# Substitutions in an antibody Fv against a PBDC1 homolog

The starting design was an antibody Fv modelled against the protein PBDC1 homolog from leotiomyceta, where it sat across an acidic loop and the neighboring helices. Every structure and effect described here was computed, not measured.

Target: MSKPFNPEEAENLEDMEKQFAVKAVEHLMTYWAILEKVKGSQLRLTKQDDDIYNSFMEAFPDFDPAGTLVEDEMKSKAGKEKWRNWMMKWNKIDDFNFGTMIRTRADAEYDQDTTIFGVRMQFYAVEIARNRAGLNDWIYEKAQKASS

Starting design: VH: DVQLQESGPSLVKPSQTLSLTCSVTGDSATFYEWSWIRKFPGNRLEYMGFVESKGRTEYNPSLKSRISITRDTSKNQYYLDLNSVTTEDTATYYCANGLPRYWGQGTLVTVSA VL: DIVLTQSPATLSVTPGNSVSLSCRASQSVAKVLHWYQQKSHESPRLLIKYVDILLSGIPSRFSGSGSGTDFTLSINSVETEDFGMYFCQQSFGHPRTFGGGTKLEIK

Computed backbone of the complex, before any changes:
């Protein structure tokens, strides 16, 4: 547990951005390691996964877990508002707005060209849906083949 | 809501290029996978491919050398070009969006000499 | 290509009875399987996505189940508006593919 970073006291915006990026990378590496050891279809990310999933799929009825996340849509004026309105329902989750990395597709590995920087609540929405569809199970299967 | 309408020729000669337009109303064209699907005589459906908001495409390998799907976001339109058609390309062509959840009404294209 | 085999090809049923339609994949598609209805002279209509998620406006008599390679669409107490073609579709593998369809017709 590192000391809290205070953005209002930062003398250098670039240093603040680097620290947020490091934390996001640490989160994705931890998540990837878990997916290598437990099938995503059997994984729970929060105590509220069922509620998060049902709420997300209702609010975003055209979201496709097997599809490609569209950064321009997510970061458009309308997209930001829609995500904010949905995410604020979950503001009691301690890390709901922490930075993280989200793969653009479930069939991609984490790489610069296949990730979007976002927040934990977006990550939960997307990855719970991917896991329930079984779209992340290949990560476990690949890791099992490599270790056996 | 998204509404889709196919337009283009209903008759194309063998060896020519089949070109169709999908006009989109309702939601922005930038948010969805925009696909073409065709239905052959005998009720067989074939997923031809799609274009997504950043211009990335995925095509059915059986069509890869002949198919092009493009879009024009300023006109809310996207397009199918299928080169070197034969009579086996006779089908009802649908533009579709989302999963697909939204479908056009379909347009019958007959390939005949 | 992942082949989706639907059975039966034709199913004759008296309204009020219940039916089950089968879709079998040549290899696992996890839960990335969807069901469409197509009536004569209409475009396909998405009924169920990801095996068991009913679309808004679809009657609750429709339900889906399965995972991996074996999937079922169930219609409890068939109504006359339910007759038509039913297709399964997978988006797990490339290319995306459709099943050959089941025709639901009045007995």

HC and LC mark the antibody's heavy and light chains, and numbering is sequential along each chain. CDR-H3 met the loop at target Asp62 and Asp64, while CDR-H2 lay against target Thr68 and Val70. The light chain reached from the same loop to a patch running from target Ala133 to Leu135.

## LC Tyr50 to Asp

LC Tyr50, in CDR-L2, hydrogen-bonded to target Asp64 and the Ala66 backbone, and rested on Pro65 and Ala133. With Asp in place, predicted binding fell steeply. The mutant could not be placed reliably, probably because it lacked the ring bridging both patches and brought another carboxylate near target Asp64.

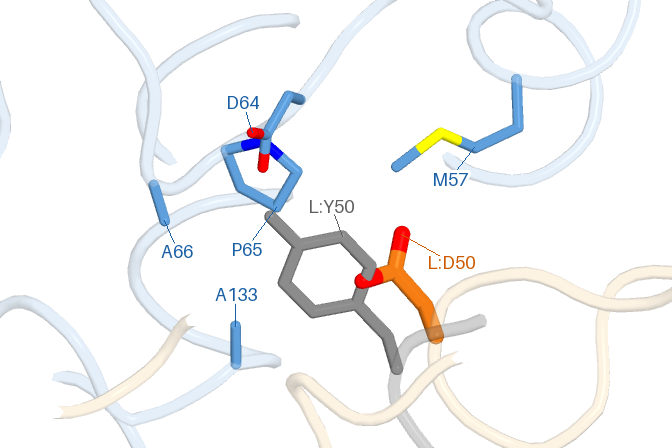
LC Tyr50 to Asp near target Asp64, Pro65 and Ala133, with the old side chain gray, the new one orange and target residues blue. The close-ups each come from a single predicted structure, whose polar contacts are dashed; the description keeps to bonds found in a majority of the models.

## HC Leu99 to Met

HC Leu99, in CDR-H3, lay against target Asp64. Introducing Met improved predicted binding, and this mutant became the working design. Met touched the same residue, so the contacts did not explain the gain.

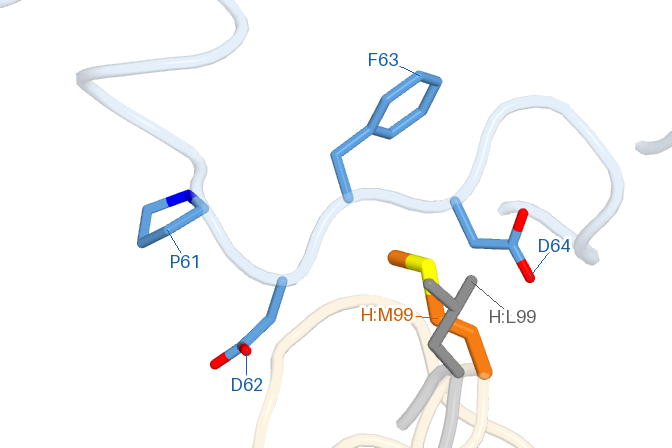
HC Leu99 to Met beside target Pro61 through Asp64.

## HC Glu33 to Lys

HC Glu33, in CDR-H1, held a negative charge close to target Asp64. Predicted affinity with Lys was severely compromised, and no dependable binding mode emerged. Charge alone would have favored the reversal, so Glu may have had a structural role within the antibody.

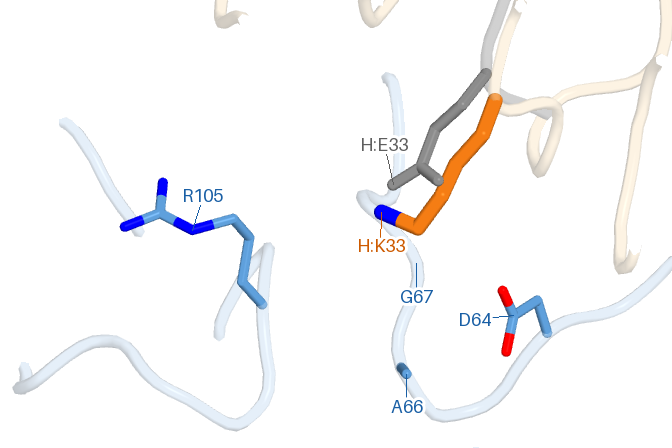
HC Glu33 to Lys near target Asp64, Gly67 and Arg105.

## LC Val32 to His

LC Val32, in CDR-L1, leaned on target Leu135. Modeling suggested that, with His there, the binder lost much of its affinity. Its placement became uncertain, perhaps because a larger, polar ring fitted poorly against this nonpolar patch.

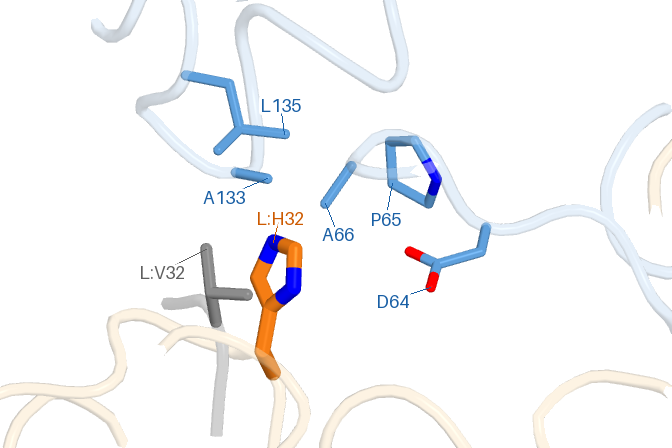
LC Val32 to His among target Pro65, Ala133 and Leu135.

## HC Ser53 to Tyr and LC Lys31 to Arg

HC Ser53, in CDR-H2, touched target Val70, while LC Lys31, in CDR-L1, lay on target Ala133 and shared a backbone hydrogen bond with it. With both substitutions in place, predicted binding rose, and both were kept. The old contacts persisted, while Tyr added packing and a hydrogen bond to target Asp72, and Arg reached target Arg132. Either extension could have accounted for the gain.

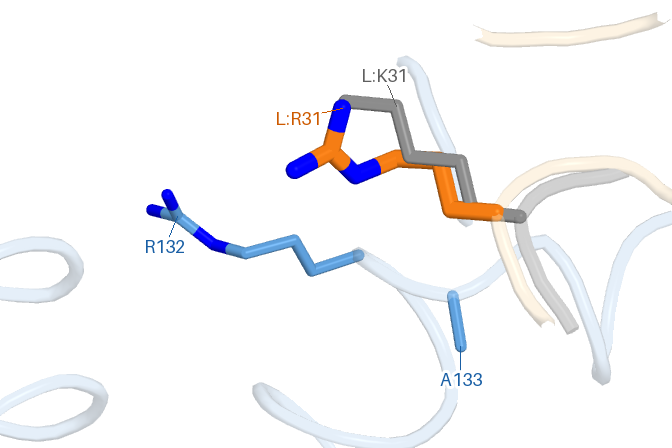
LC Lys31 to Arg beside target Arg132 and Ala133.

## LC Ala30 to Ile and LC Ile53 to Pro

LC Ala30, in CDR-L1, grazed target Ala133 and Gly134, and LC Ile53, in CDR-L2, covered target Tyr53 and Met57. Introducing Ile and Pro brought a sharp decline in predicted binding, with no reliable arrangement of the complex. Proline may have distorted its loop, or Ile crowded the interface edge.

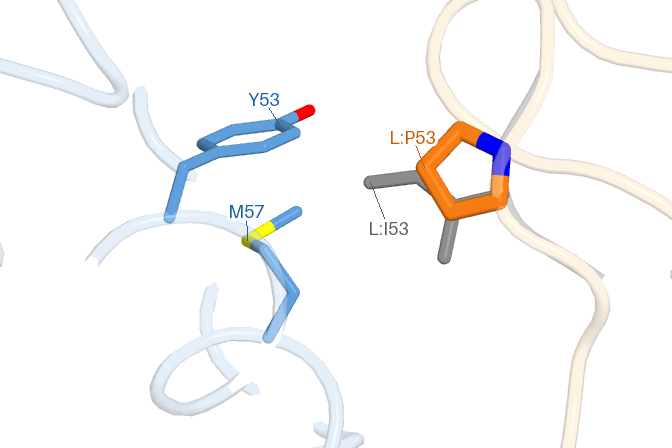
LC Ile53 to Pro opposite target Tyr53 and Met57.

## HC Ala29 to Lys and HC Arg56 to Lys

HC Ala29, in CDR-H1, brushed target Glu73, and HC Arg56, in CDR-H2, sat near the similarly charged target Arg105. Expected affinity for the double mutant was reduced. HC Lys29 settled against target Glu73, but HC Lys56 made no lasting contact. Losing Arg may have cost more than the new contact returned.

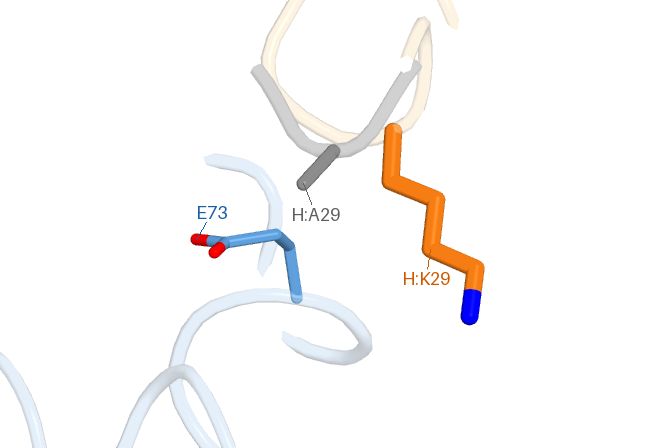
HC Ala29 to Lys near target Glu73.

## HC Arg56 to Lys and LC Arg31 to Lys

HC Arg56 still neighbored target Arg105, and LC Arg31 lay along target Arg132 and Ala133. Modeling suggested that, with Lys at both positions, the binder lost affinity. HC Lys56 stayed near the like charge, while LC Lys31 kept only its backbone hydrogen bond. The broad guanidinium group may have mattered at either site.

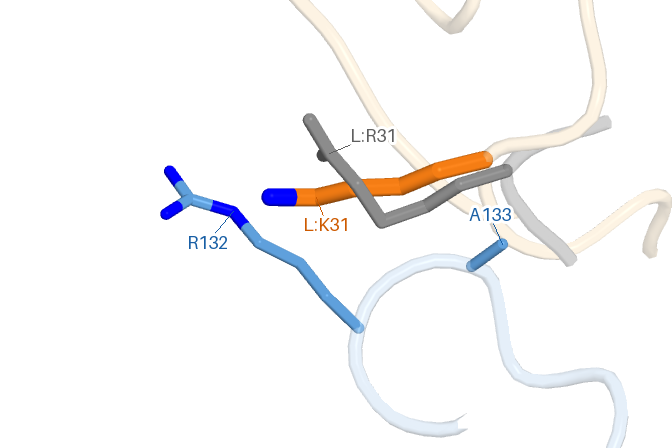
LC Arg31 to Lys beside target Arg132 and Ala133.

## LC Ala30 to Leu

LC Ala30 made only glancing contact with target Ala133 and Gly134. With Leu in place, computed binding fell markedly. Leu pressed on target Gly134, while across the interface HC Tyr53 lost its hold on target Asp72 and HC Tyr32 left target Asp62. Bulk at this edge probably tilted the Fv.

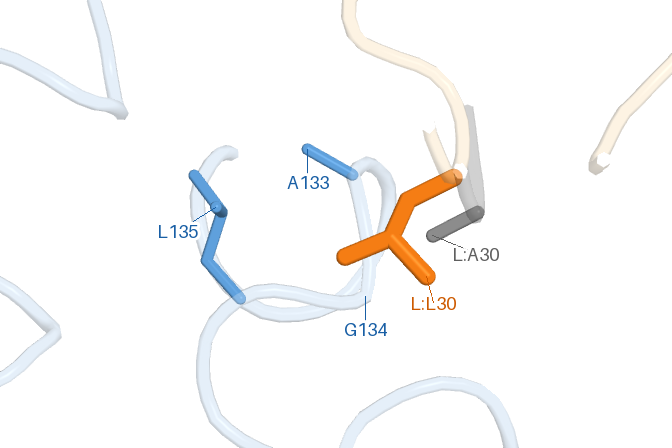
LC Ala30 to Leu near target Ala133, Gly134 and Leu135.

## HC Arg101 to Glu

HC Arg101, in CDR-H3, formed a salt bridge with target Asp62 and touched Pro61. Introducing Glu produced a large decline in predicted binding. No trustworthy placement remained, consistent with an ion pair having turned into a repulsion.

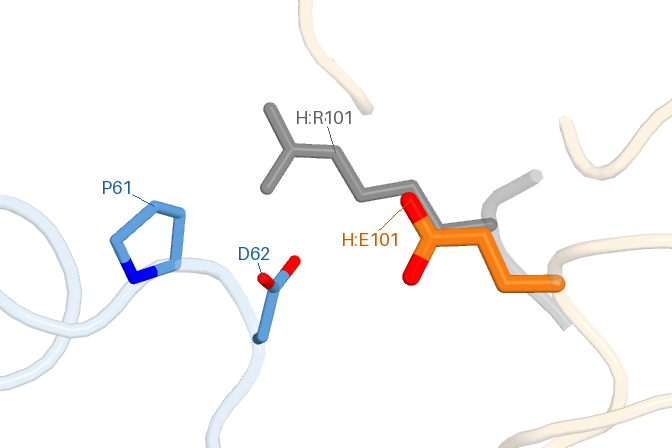
HC Arg101 to Glu beside target Pro61 and Asp62.

## HC Thr30 to His and HC Arg56 to Tyr

HC Thr30, in CDR-H1, hydrogen-bonded through its backbone to target Glu73, and HC Arg56 lay near target Arg105. Modelled affinity for this pair was badly compromised. Neither new residue held a stable contact with the target. One or both rings may have been hard to accommodate.

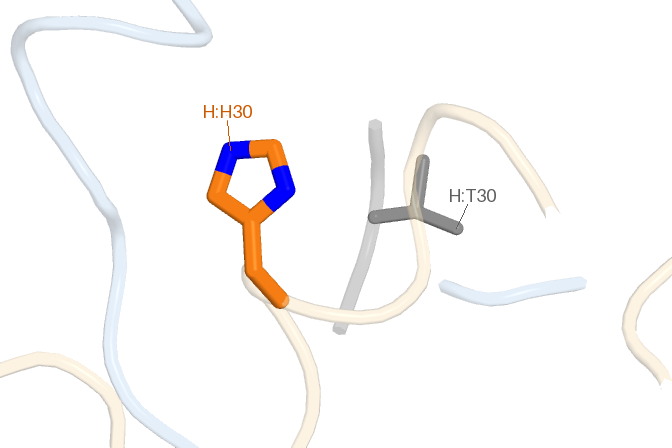
HC Thr30 to His, with the old binder overlaid on the new pose and no target residue close enough to draw.

## LC Ser91 to Arg

LC Ser91, in CDR-L3, had no consistent contact with the target. Modeling suggested that, with Arg there, the binder gained affinity, and the substitution joined the working design. Arg formed a salt bridge with target Asp64, lay against Ala66 and hydrogen-bonded to its backbone. HC Tyr32 also shifted from target Asp62 to Asp64 and Gly67. A long, positive side chain apparently reached an acidic site that Ser could not.

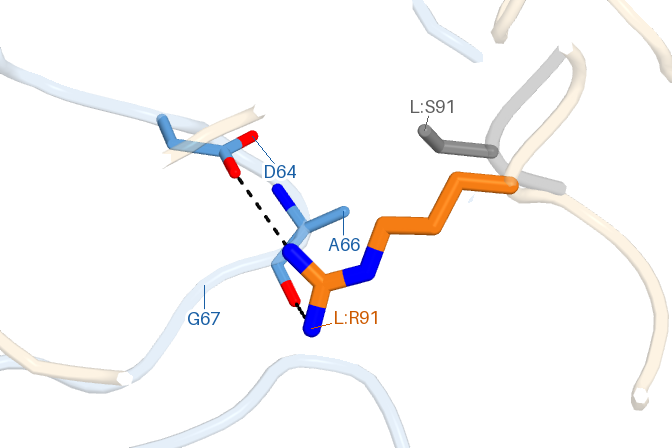
LC Ser91 to Arg near target Asp64, Ala66 and Gly67.

## HC Tyr32 to Lys

HC Tyr32, in CDR-H1, now hydrogen-bonded to target Asp64 and rested on it and Gly67. With Lys in place, predicted binding stayed about level, and Tyr was retained. Lys formed a salt bridge with target Glu73, which may have offset the loss of the ring's contacts and of hydrogen bonds from HC Tyr53 and LC Arg91 to the target backbone.

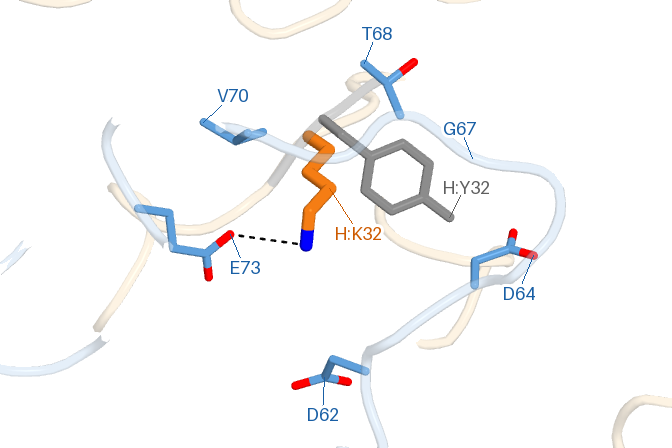
HC Tyr32 to Lys among target Asp64, Gly67 and Glu73.

## HC Glu52 to Thr and LC Ala30 to Asn

HC Glu52, in CDR-H2, skimmed target Thr68, as LC Ala30 did target Ala133 and Gly134. Introducing Thr and Asn lowered predicted binding. Thr found no stable partner, Asn pressed on target Gly134, and HC Tyr32 moved from target Asp64 back to Asp62. Crowding at LC position 30 was again plausible, though the effects could not be separated.

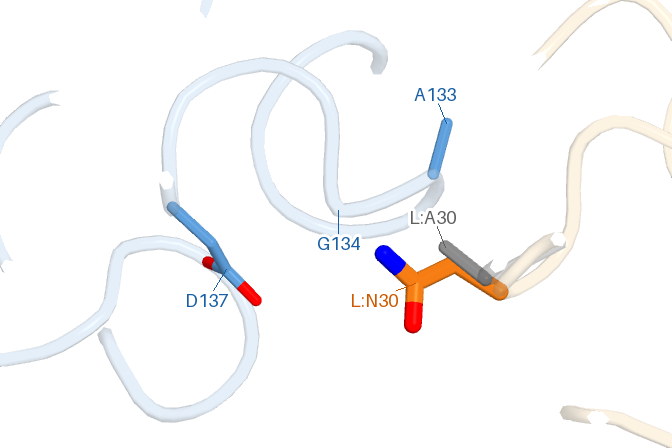
LC Ala30 to Asn near target Ala133, Gly134 and Asp137.

## LC Tyr50 to Ser

LC Tyr50 still linked target Asp64, Pro65 and Ala66 with Ala133. Predicted affinity with Ser was greatly weakened. Ser scarcely reached target Tyr53, Met57 and Pro65, and HC Tyr32 lost target Asp64 and Gly67. Because neutral Ser fared poorly, as Asp had, the missing phenol ring was the likely common cause.

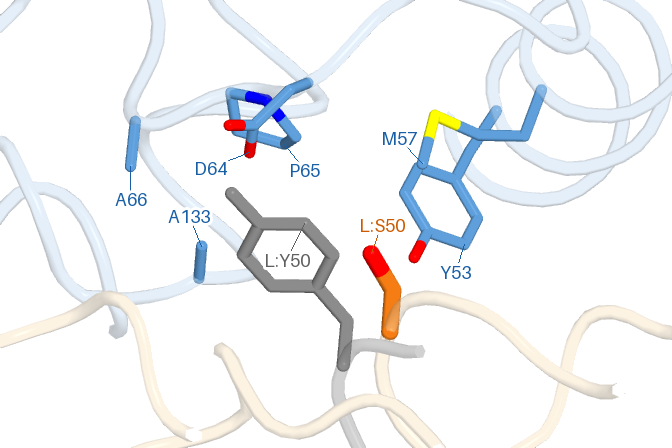
LC Tyr50 to Ser among target Tyr53, Met57, Asp64 and Pro65.

## HC Arg56 to Trp

HC Arg56 lay against target Arg105 despite their shared charge. Modeling suggested that, with Trp there, the binder lost a great deal of affinity, and its position became uncertain. Arginines can stack on one another, and a rigid indole may not have fitted the same space.

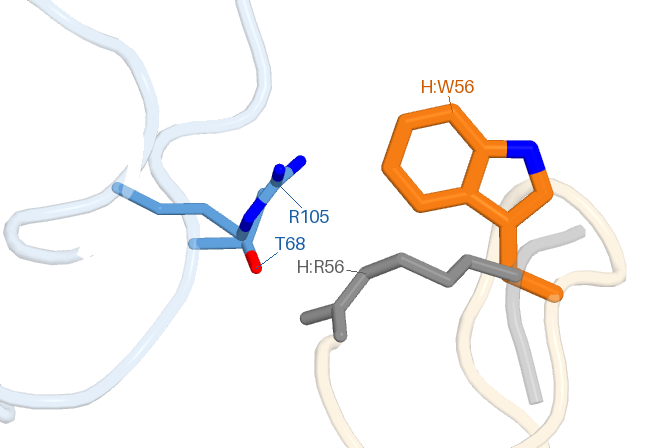
HC Arg56 to Trp near target Thr68 and Arg105.

## LC Phe92 to Leu

LC Phe92, in CDR-L3, lightly touched target Gly134. With Leu in place, predicted binding was essentially unchanged, and Phe was retained. Leu only brushed target Leu135, suggesting that this peripheral position did not need a ring.

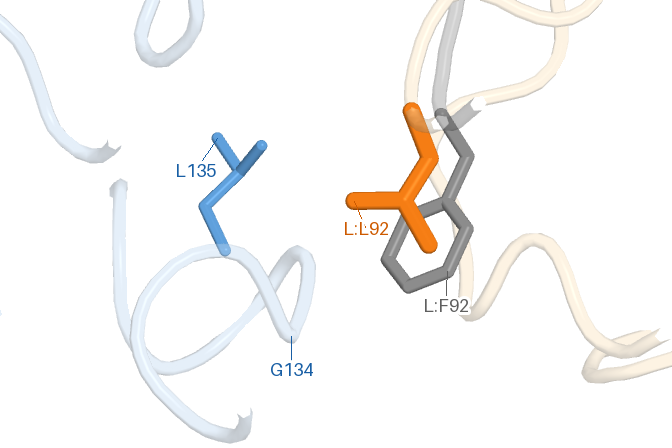
LC Phe92 to Leu beside target Gly134 and Leu135.

## The final design and the target's preferences

The best design carried HC Ser53 to Tyr, HC Leu99 to Met, LC Lys31 to Arg and LC Ser91 to Arg. It was predicted to bind far better than the starting design, with a confidently modelled interface.

Final design: VH: DVQLQESGPSLVKPSQTLSLTCSVTGDSATFYEWSWIRKFPGNRLEYMGFVEYKGRTEYNPSLKSRISITRDTSKNQYYLDLNSVTTEDTATYYCANGMPRYWGQGTLVTVSA VL: DIVLTQSPATLSVTPGNSVSLSCRASQSVARVLHWYQQKSHESPRLLIKYVDILLSGIPSRFSGSGSGTDFTLSINSVETEDFGMYFCQQRFGHPRTFGGGTKLEIK

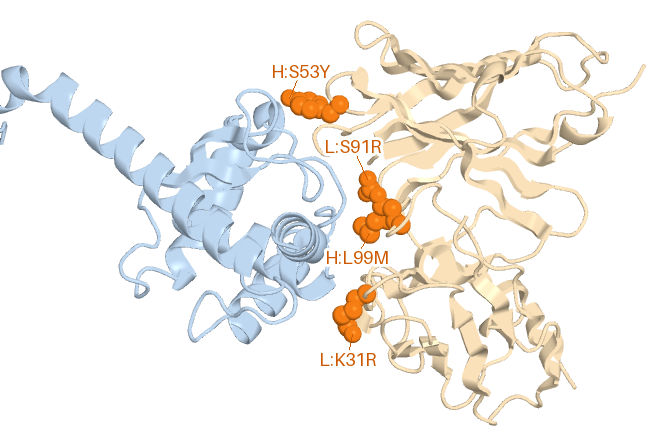
The final complex, with the target pale blue, the binder pale orange and side chains that differ from the start as orange spheres.

The predictions favored an interface centered on the acidic loop, with HC Arg101 paired to target Asp62, LC Arg91 paired to target Asp64, and flexible HC Met99 alongside. They also favored an aromatic hydrogen-bond donor at LC position 50 and compact nonpolar residues at LC positions 30 and 32. The longer reach of HC Tyr53 and LC Arg31 was favored as a pair, while HC position 32 and LC position 92 each tolerated an alternative.

The predictions argued against adding bulk near target Gly134 and Leu135, shortening LC Tyr50, or placing an acid opposite target Asp62. Apparent charge conflicts were poor guides, since every mutant that replaced HC Glu33 or HC Arg56 was predicted to bind less well.